# A minibinder against a rubrerythrin diiron-binding domain-containing protein

The target was the rubrerythrin diiron-binding domain-containing protein of Peptoniphilus coxii.

Target sequence: MTIKVDGERILHLLARNEREIAKVCRHIQKDTAMGGSYFEQMAKDGDRHRDAFLQLAERAKSDGGWVIDSDEYEFFRLRFERSLLADPDDLLKMATGIGDPLAMYEFVERMKREAVEIVRELQDIIPRFAPKVLKSIEQDDKNHLKKVTERILDHFRAKESV

Starting binder sequence: MKMTKKQAEKLAKAKANLIKKAKAYVDNWDSENKEAQEQAKSDLADALIDVLLAYGKGEYDELKRQLRALLKELAEEKQ

Modelled complex:
């Protein structure tokens, strides 16, 4: 029914994701046509989220792990494993292979959507662990997702208003 | 995965709102009021995110294709 889960390991992986997402944002930032100052702020937020996940990992270690319903954890694990965020070390490599601005914005939108979904699902399976911190990270990621979505909409407007 | 009735109703409302905001967005494409243009874009982005998150792990590329087609249809009707 319930299983013990290594929350420290999961939170370290999420911290590594934030580090790699910040690297992607800094890569994009160098192209001023893509809104450099906005991506600089996203990268700074990513650094802050990385540090928050590292602090939470220490708390999860001190708590002796998480006790989670096994079906809920399996659902989370399967969704996470299908996401871009399962392989954080590949994110920068994938981004450097994208030359088209729209494709780049869509890549960032997918990263941020999946980040929002993962943090929301984590809050569902460990609702008492760090709800305020996880909710704050979710809200930051939703704001990032919204801004990237607006850039995608600008692209659609430019194409359709010829 | 099977959706509950409540989940299906929430998604239907989010899709209806998406269509409404898409229309407002296109209506403001040529507006001299830049604040209205930006607000309509902001509202459409919020509506799109609501639909994306209501699907959970729904089909990202298909939703984007449907939105692009809708924006094109609305722009053509405006002419």
């Amino acid at each position: 029914m319930t299983i013990k889960v290594d929350g420290e390991r999961i939170l370290h992986l999420l911290a590594r994701n934030e580090r790699e997402i910040a690297k992607v944002c800094r890569h994009i930032q160098k192209d001023t046509a893509m809104g450099g100052s906005y991506f600089e702020q996203m990268a700074k937020d990513g650094d802050r989220h990385r540090d928050a996940f590292l602090q939470l990992a220490e708390r999860a270690k001190s708590d002796g792990g998480w006790v989670i319903d096994s079906d809920e954890y399996e659902f989370f694990r399967l969704r996470f494993e299908r996401s871009l965020l399962a392989d954080p070390d590949d994110l920068l490599k994938m981004a450097t292979g994208i030359g088209d601005p729209l494709a780049m914005y869509e890549f960032v939108e997918r990263m941020k959507r999946e980040a929002v979904e993962i943090v929301r699902e984590l809050q569902d399976i460990i609702p008492r662990f760090a709800p305020k911190v996880l909710k704050s990270i979710e809200q930051d990621d939703k704001n990032h997702l919204k801004k990237v979505t607006e850039r995608i909409l600008d692209h659609f407007r430019a194409k359709e208003s010829v | 995965m099977k959706m509950t009735k409540k989940q299906a109703e929430k998604l239907a409302k989010a899709k209806a709102n998406l269509i409404k905001k898409a229309k407002a967005y296109v209506d403001n494409w040529d507006s001299e009021n830049k604040e209205a243009q930006e607000q309509a874009k902001s509202d459409l982005a919020d509506a799109l995110i609501d639909v994306l998150l209501a699907y959970g792990k729904g089909e990202y590329d298909e939703l984007k294709r449907q939105l692009r087609a809708l924006l094109k249809e609305l722009a053509e009707e405006k002419q």

All structures and binding effects described here were inferred by computation, and none was measured.

## Helices 2 and 3 of the binder

The first mutant had phenylalanine in place of Lys41 on helix 2 and histidine in place of Lys57 on helix 3. Lys41 had lain against target Glu150 and Leu153 and formed a salt bridge with Asp154, while Lys57 had touched target Arg79. In the prediction, the pair seemed to diminish affinity greatly, so the starting design remained the current lead. Phe41 lost the salt bridge, His57 only grazed the target, and binder Tyr25 and Trp29 lost hydrogen bonds. The missing charge pair was a plausible cause, though neither mutation was tried alone.

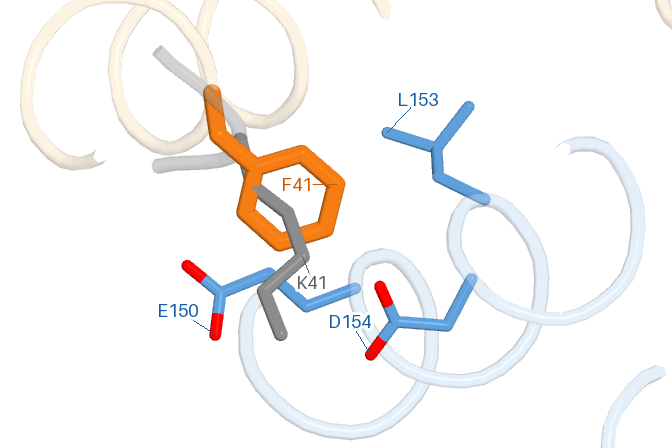
Phenylalanine in place of Lys41 beside target Glu150, Leu153 and Asp154, with the old side chain gray, the new one orange and target residues blue. The close-ups each come from a single predicted structure, whose polar contacts are dashed; the text goes by what most predictions agree on, which may be fewer bonds.

Next came valine in place of Ala36, which had no lasting target contact, and proline in place of Arg68, which had paired with target Glu106 and rested on Phe156. With both in place, predicted binding was stronger, and this mutant became the current lead. Val36 stayed off the target, and Pro68 kept only the Phe156 contact. Binder Leu52 now reached target Glu117, and binder Leu53 gained target Lys142 and a backbone hydrogen bond to Arg120. Proline can bend a helix, so it may have reseated the binder.

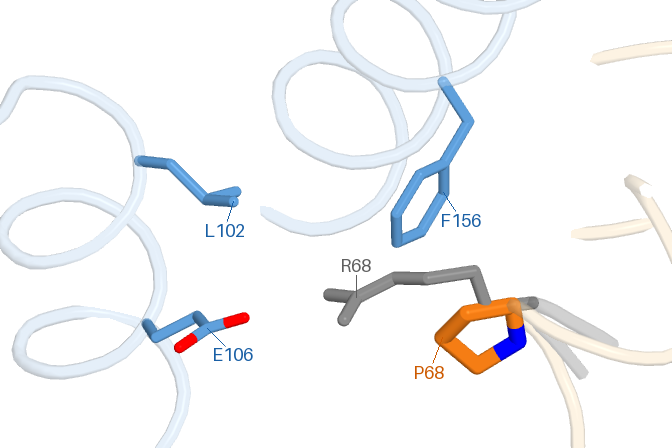
Proline in place of Arg68, with target Leu102, Glu106 and Phe156.

Isoleucine in place of Leu67 altered a helix 3 residue that only brushed target Leu153. Computed binding came out about equal to that of the current lead, which was kept. Ile67 made no persistent target contact, but there had apparently been little to lose.

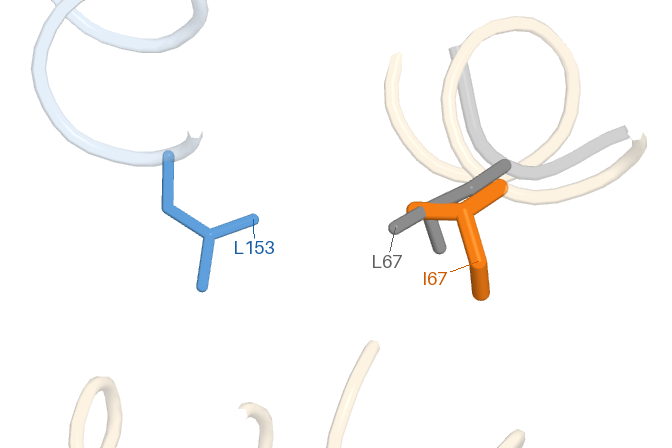
Isoleucine in place of Leu67, near target Leu153.

Lysine in place of Ala8, away from the target on helix 1, was combined with phenylalanine in place of Leu53, which had met target Arg120 and Lys142. Given these mutations, the binder was expected to bind about as before, and neither was carried forward. Phe53 added target Val116 and Leu145, but contacts elsewhere disappeared, including the salt bridge from binder Asp61 to target Arg113. Gains and losses may have cancelled.

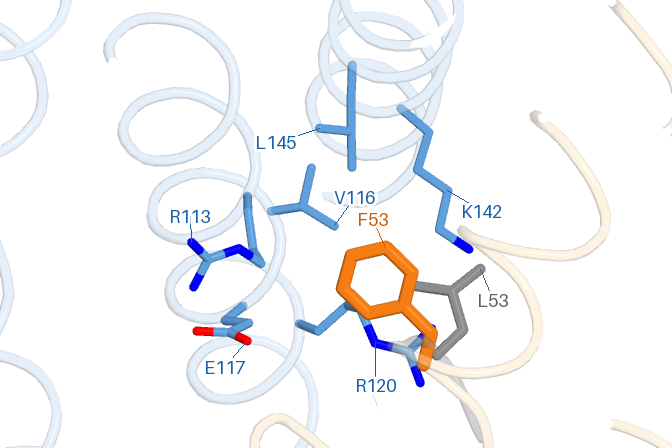
Phenylalanine in place of Leu53, among target Val116, Arg120, Lys142 and Leu145.

Asparagine in place of Ala45 enlarged a helix 2 residue that sat against target Thr149. Compared with the current lead, this was predicted to make a far poorer binder. Asn45 hydrogen-bonded to Thr149 and touched target Glu150, but binder Lys41 and Asp46 lost their packing against target Leu153 and Lys146, respectively. The site probably had too little room for a larger, polar side chain.

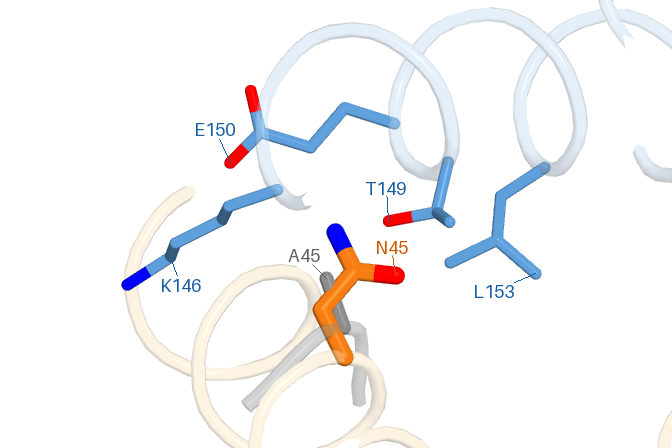
Asparagine in place of Ala45, facing target Lys146, Thr149, Glu150 and Leu153.

Lysine in place of Tyr60 changed a helix 3 residue that had hydrogen-bonded to target Glu109 and lain against both it and Arg113. The mutation seemed to lower modelled affinity and was set aside. Lys60 formed a salt bridge with target Glu117 but came near the positive target Arg79, and binder Leu53 lost its backbone hydrogen bond. The new charge pair apparently could not replace the ring and its hydroxyl.

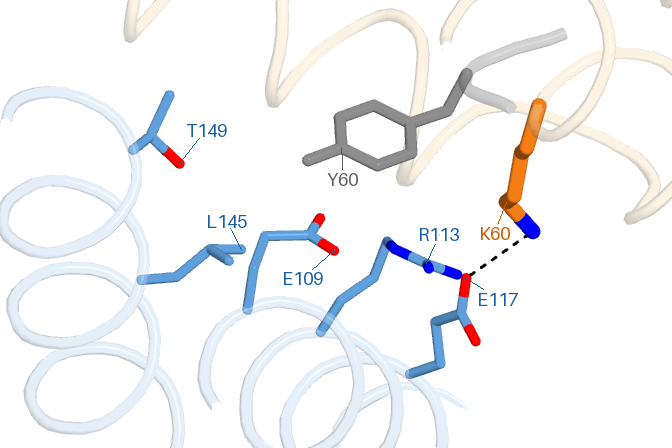
Lysine in place of Tyr60, with target Glu109, Arg113 and Glu117.

## Along the target's C-terminal helix

One mutant carried alanine in place of Asp30 and valine in place of Ile49. Asp30, in a loop, had scarcely reached target Ser161, whereas Ile49 on helix 2 had rested on target Leu145 and Lys146. With these in place, predicted binding was weaker than for the current lead. Ala30 had no regular partner and Val49 kept both of its own, but binder Tyr25 and Leu52 lost some packing. Valine, one carbon smaller, may have filled the site less well, although the loop mutation could also have contributed.

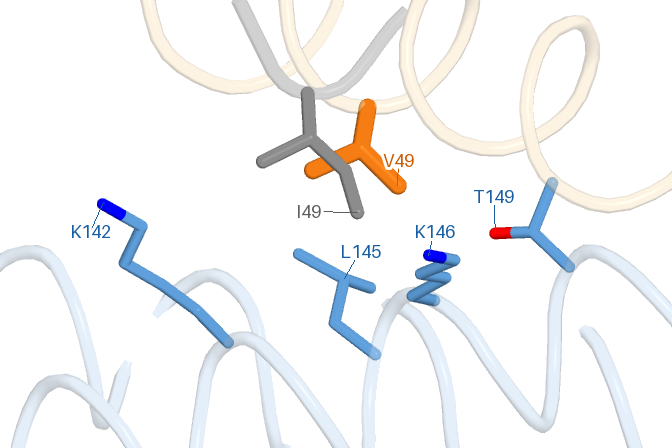
Valine in place of Ile49, against target Lys142, Leu145, Lys146 and Thr149.

Asparagine in place of Lys72 shortened a side chain late in helix 3 that had leaned on target Glu160. Modelled binding came out about level, and the current lead stood. Asn72 hardly reached Glu160, and binder Asp61 lost its salt bridge, which suggested that neither contact was decisive.

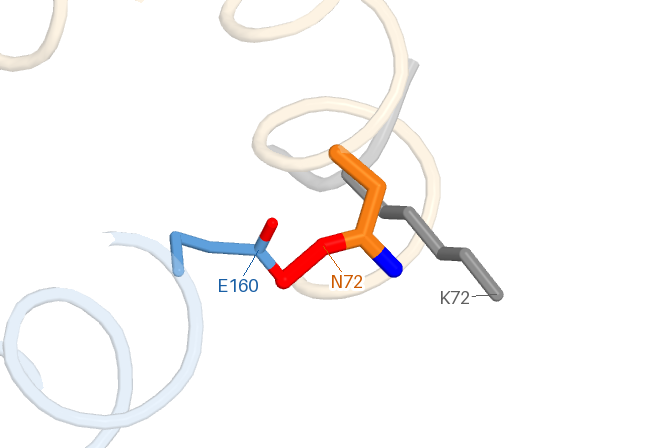
Asparagine in place of Lys72, near target Glu160.

Arginine in place of Lys41 preserved the positive charge facing target Glu150, Leu153 and Asp154. Given arginine, the binder was expected to bind much the same, so lysine stayed. Arg41 kept the packing and formed salt bridges with both acidic residues. The extra bridge brought no evident benefit, perhaps because water competes for charged groups at a surface.

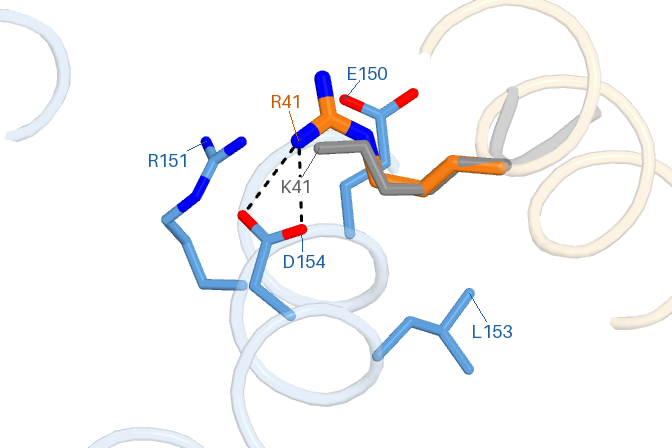
Arginine in place of Lys41, beside target Glu150, Leu153 and Asp154.

## Around target Arg113, Arg120 and Lys146

Proline in place of Lys57 changed the beginning of helix 3. In the current lead, that lysine made a backbone hydrogen bond to target Glu117 and held its charge close to target Arg113. The mutation was predicted to make a better binder, and the mutant became the current lead. Pro57 nestled against both Arg113 and Glu117. Relief of charge repulsion was a likely reason, and proline also tends to suit the first turn of a helix. The earlier histidine had removed this charge too, but alongside a mutation at binder Lys41 that could have hidden any benefit.

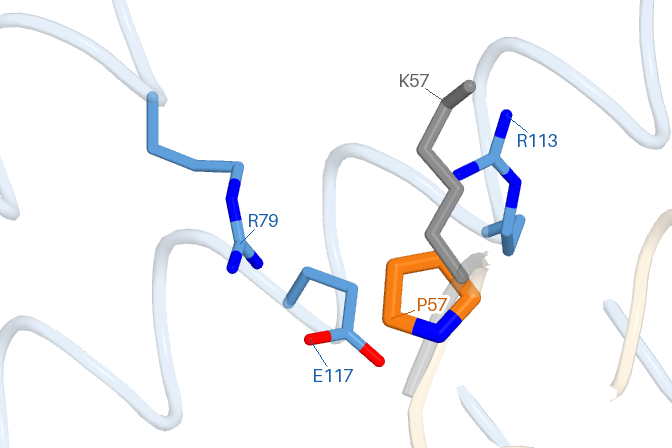
Proline in place of Lys57, with target Arg79, Arg113 and Glu117.

Histidine in place of Asp46 was paired with arginine in place of Leu67. Asp46 had formed a salt bridge with target Lys146, and Leu67 had lightly touched target Leu153. The pair seemed to cut predicted affinity sharply and was dropped. The mutant could not be placed reliably on the target, so no new contacts could explain the result. Losing the salt bridge and putting a charge at a hydrophobic position were both possible causes.

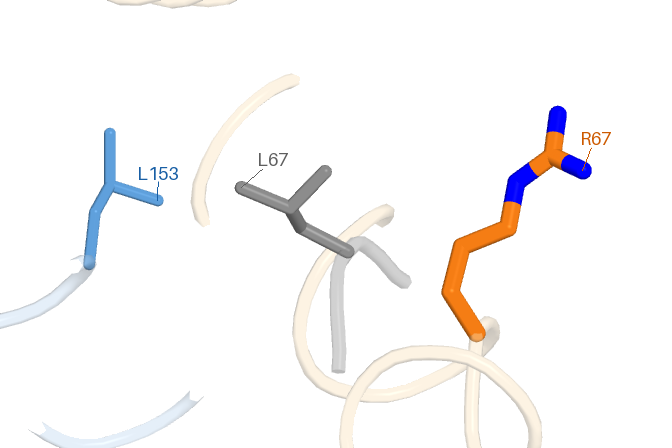
Arginine in place of Leu67 near target Leu153, with the mutant superimposed on the earlier design's pose.

Glutamine in place of Ser42 came with histidine in place of Leu52, both on helix 2. Ser42 had hydrogen-bonded to target Lys146, and Leu52 had lain against target Arg113 and Glu117. With both in place, computed binding was weaker than for the current lead. Gln42 touched Lys146 without the hydrogen bond, while His52 kept its neighbours and added one to Glu117. Binder Glu38 and Lys64 also ended up near like charges on the target. That repulsion or the lost serine bond may have outweighed the gain.

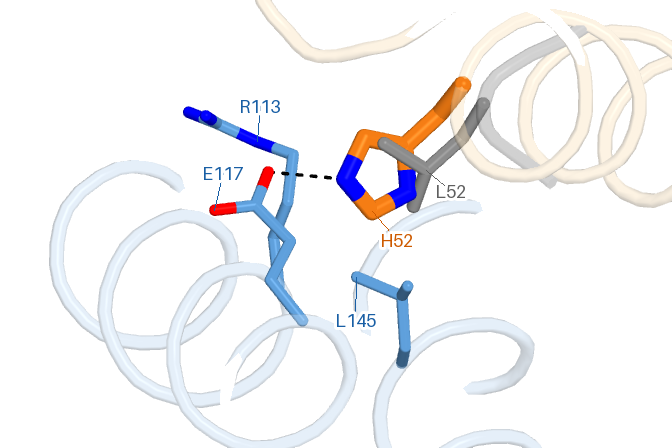
Histidine in place of Leu52, with target Arg113, Glu117 and Leu145.

The next mutant had phenylalanine in place of Tyr25 and tyrosine in place of Leu53. Tyr25, on helix 1, had touched target Leu153 and hydrogen-bonded to its backbone, while Leu53 had contacted target Arg120 and Lys142. Predicted binding came out stronger, and both mutations passed into the current lead. Phe25 kept the packing without the hydrogen bond. Tyr53 retained the leucine's contacts, added target Val116 and hydrogen-bonded to target Glu138, and binder Ile49 gained target Lys142. Since the mutant with phenylalanine at position 53 had made no headway, the hydroxyl may have mattered, but its effect was not separated from that of Phe25.

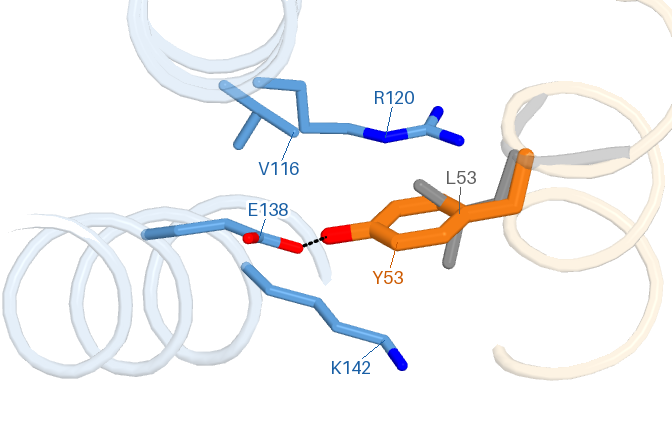
Tyrosine in place of Leu53, among target Val116, Arg120, Glu138 and Lys142.

## Binder helix 3 opposite target Glu109

Lysine in place of Tyr60 was then combined with isoleucine in place of Leu71. Tyr60 had still engaged target Glu109 and Arg113, and Leu71 had rested on target Phe156. Given this pair, the binder was expected to bind worse than the current lead. Ile71 stayed on Phe156, whereas Lys60 turned to target Glu117 and binder Tyr53 lost both hydrogen bonds. The earlier result at position 60 made the lysine the likelier cause.

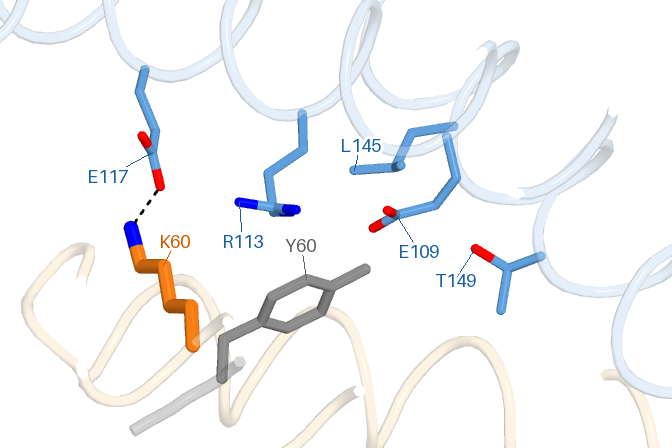
Lysine in place of Tyr60, near target Glu109, Arg113 and Glu117.

Another mutant joined lysine in place of Tyr60 with leucine in place of Tyr53, exchanging the side chains that hydrogen-bonded to target Glu109 and Glu138, respectively. Against the current lead, it was predicted to be a poorer binder. Leu53 touched only target Val116 and Glu117. Lys60 paired with Glu117 but lay close to target Arg79 and Arg113. Lost aromatic packing and crowded positive charges probably both played a part.

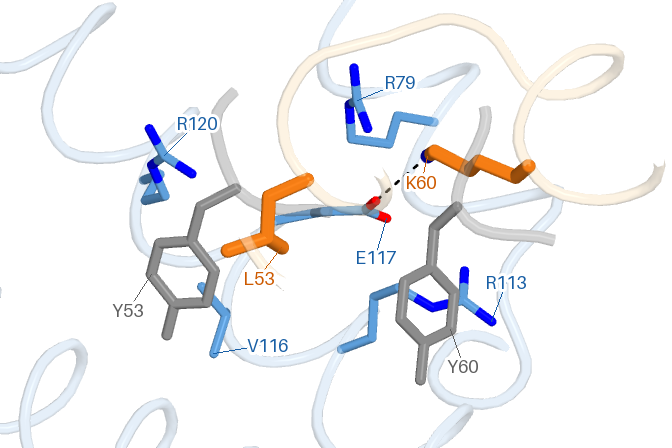
Leucine in place of Tyr53 and lysine in place of Tyr60 near target Arg79, Arg113, Val116, Glu117 and Arg120, with the old binder superimposed on the new pose.

Lysine in place of Tyr60 was also made alone in the current lead, again removing the ring from target Glu109 and Arg113. It seemed to reduce modelled affinity greatly. Lys60 touched Arg113 and bridged to target Glu117 but did not reach Glu109, and binder Tyr53 lost its backbone hydrogen bond. This mutation was therefore enough for a large predicted loss, though the contacts did not explain why the two preceding double mutants had suffered less.

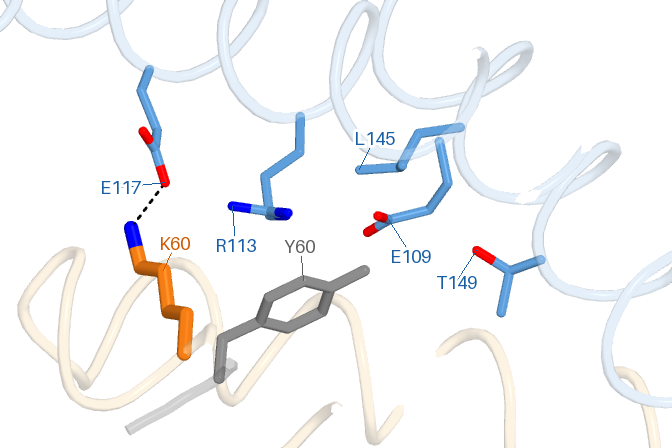
Lysine in place of Tyr60, shown with target Glu109, Arg113, Glu117, Leu145 and Thr149.

Aspartate in place of Glu35, a helix 2 residue with no stable target contact, accompanied lysine in place of Tyr60, the partner of target Glu109 and Arg113. With the two in place, predicted binding was far weaker than for the current lead. Asp35 stayed clear of the target, Lys60 again paired with target Glu117, and binder Pro57 and Asp61 lost contacts with Arg113. The result resembled that of the lysine alone, suggesting little effect from Asp35.

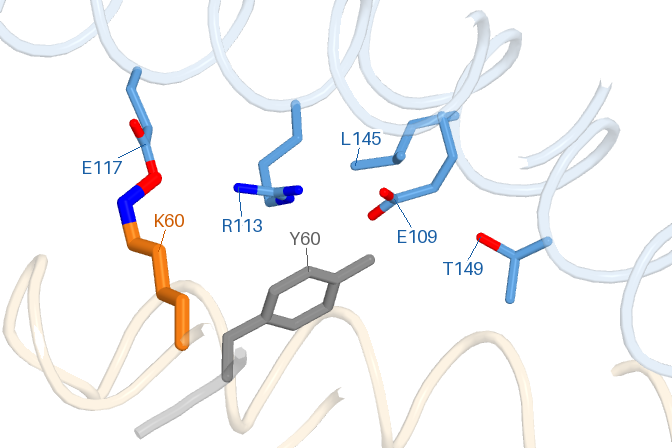
Lysine in place of Tyr60, facing target Glu109, Arg113 and Glu117.

Glutamate in place of Asp61 was tried with tyrosine in place of Lys64. The old residues had formed salt bridges with target Arg113 and Glu109, respectively. Computed binding came out about equal to that of the current lead, and neither mutation was kept. Glu61 preserved its bridge, while Tyr64 left Glu109 to hydrogen-bond with target Glu106 and lie against Ile152. One set of contacts appeared to have been traded for another of similar worth.

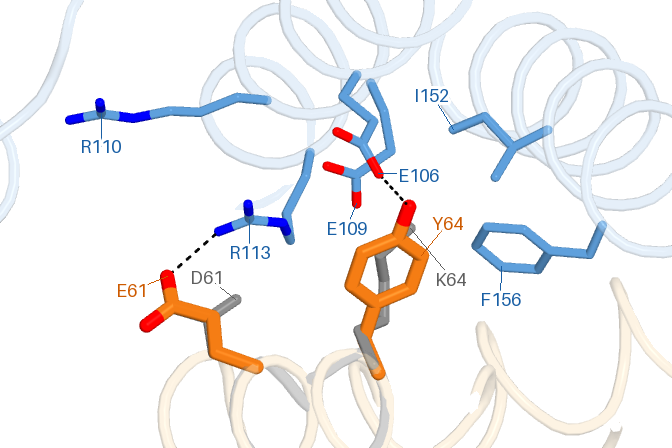
Tyrosine in place of Lys64 and glutamate in place of Asp61, with target Glu106, Glu109, Arg113 and Ile152.

## The whole interface

The best design carried phenylalanine in place of Tyr25, valine in place of Ala36, tyrosine in place of Leu53, and proline in place of both Lys57 and Arg68. It was predicted to bind far better than the starting design, and its interface was modelled with confidence.

Final binder sequence: MKMTKKQAEKLAKAKANLIKKAKAFVDNWDSENKEVQEQAKSDLADALIDVLYAYGPGEYDELKRQLPALLKELAEEKQ

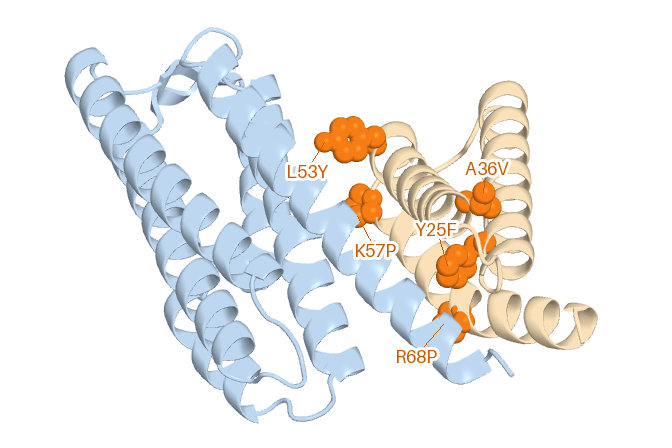
The final complex, with the target pale blue, the binder pale orange and the side chains that differ from the start as orange spheres.

On binder helix 2, the predictions favored a small residue, Ala45, against target Thr149, with hydrophobic Leu44, Ile49 and Leu52 along the same face and Tyr53 reaching target Glu138. The favored polar contacts were lysine or arginine at binder position 41 for target Asp154, and binder Ser42 and Asp46 for target Lys146. The preferences at positions 42, 46, 49, 52 and 53 came from double mutants and were less certain, and Leu44 was never varied.

On binder helix 3, they favored Pro57 beside target Arg113 and, most consistently, Tyr60 against target Glu109 and Arg113, although lysine was the only alternative tried at position 60. Binder Pro68 and Leu71 covered target Phe156, while Phe25 and Trp29 on helix 1 covered target Leu153, Arg157 and Glu160. Binder positions 61, 64 and 72 tolerated the mutations tried.

The predictions argued against a larger polar residue at binder position 45, lysine at positions 57 and 60 near the target's arginines and, more tentatively, a charge at position 67 or loss of the salt bridges to target Lys146 and Asp154. An added hydrogen bond or salt bridge was not enough in itself, and the favored designs gained contacts while keeping most of the surrounding packing.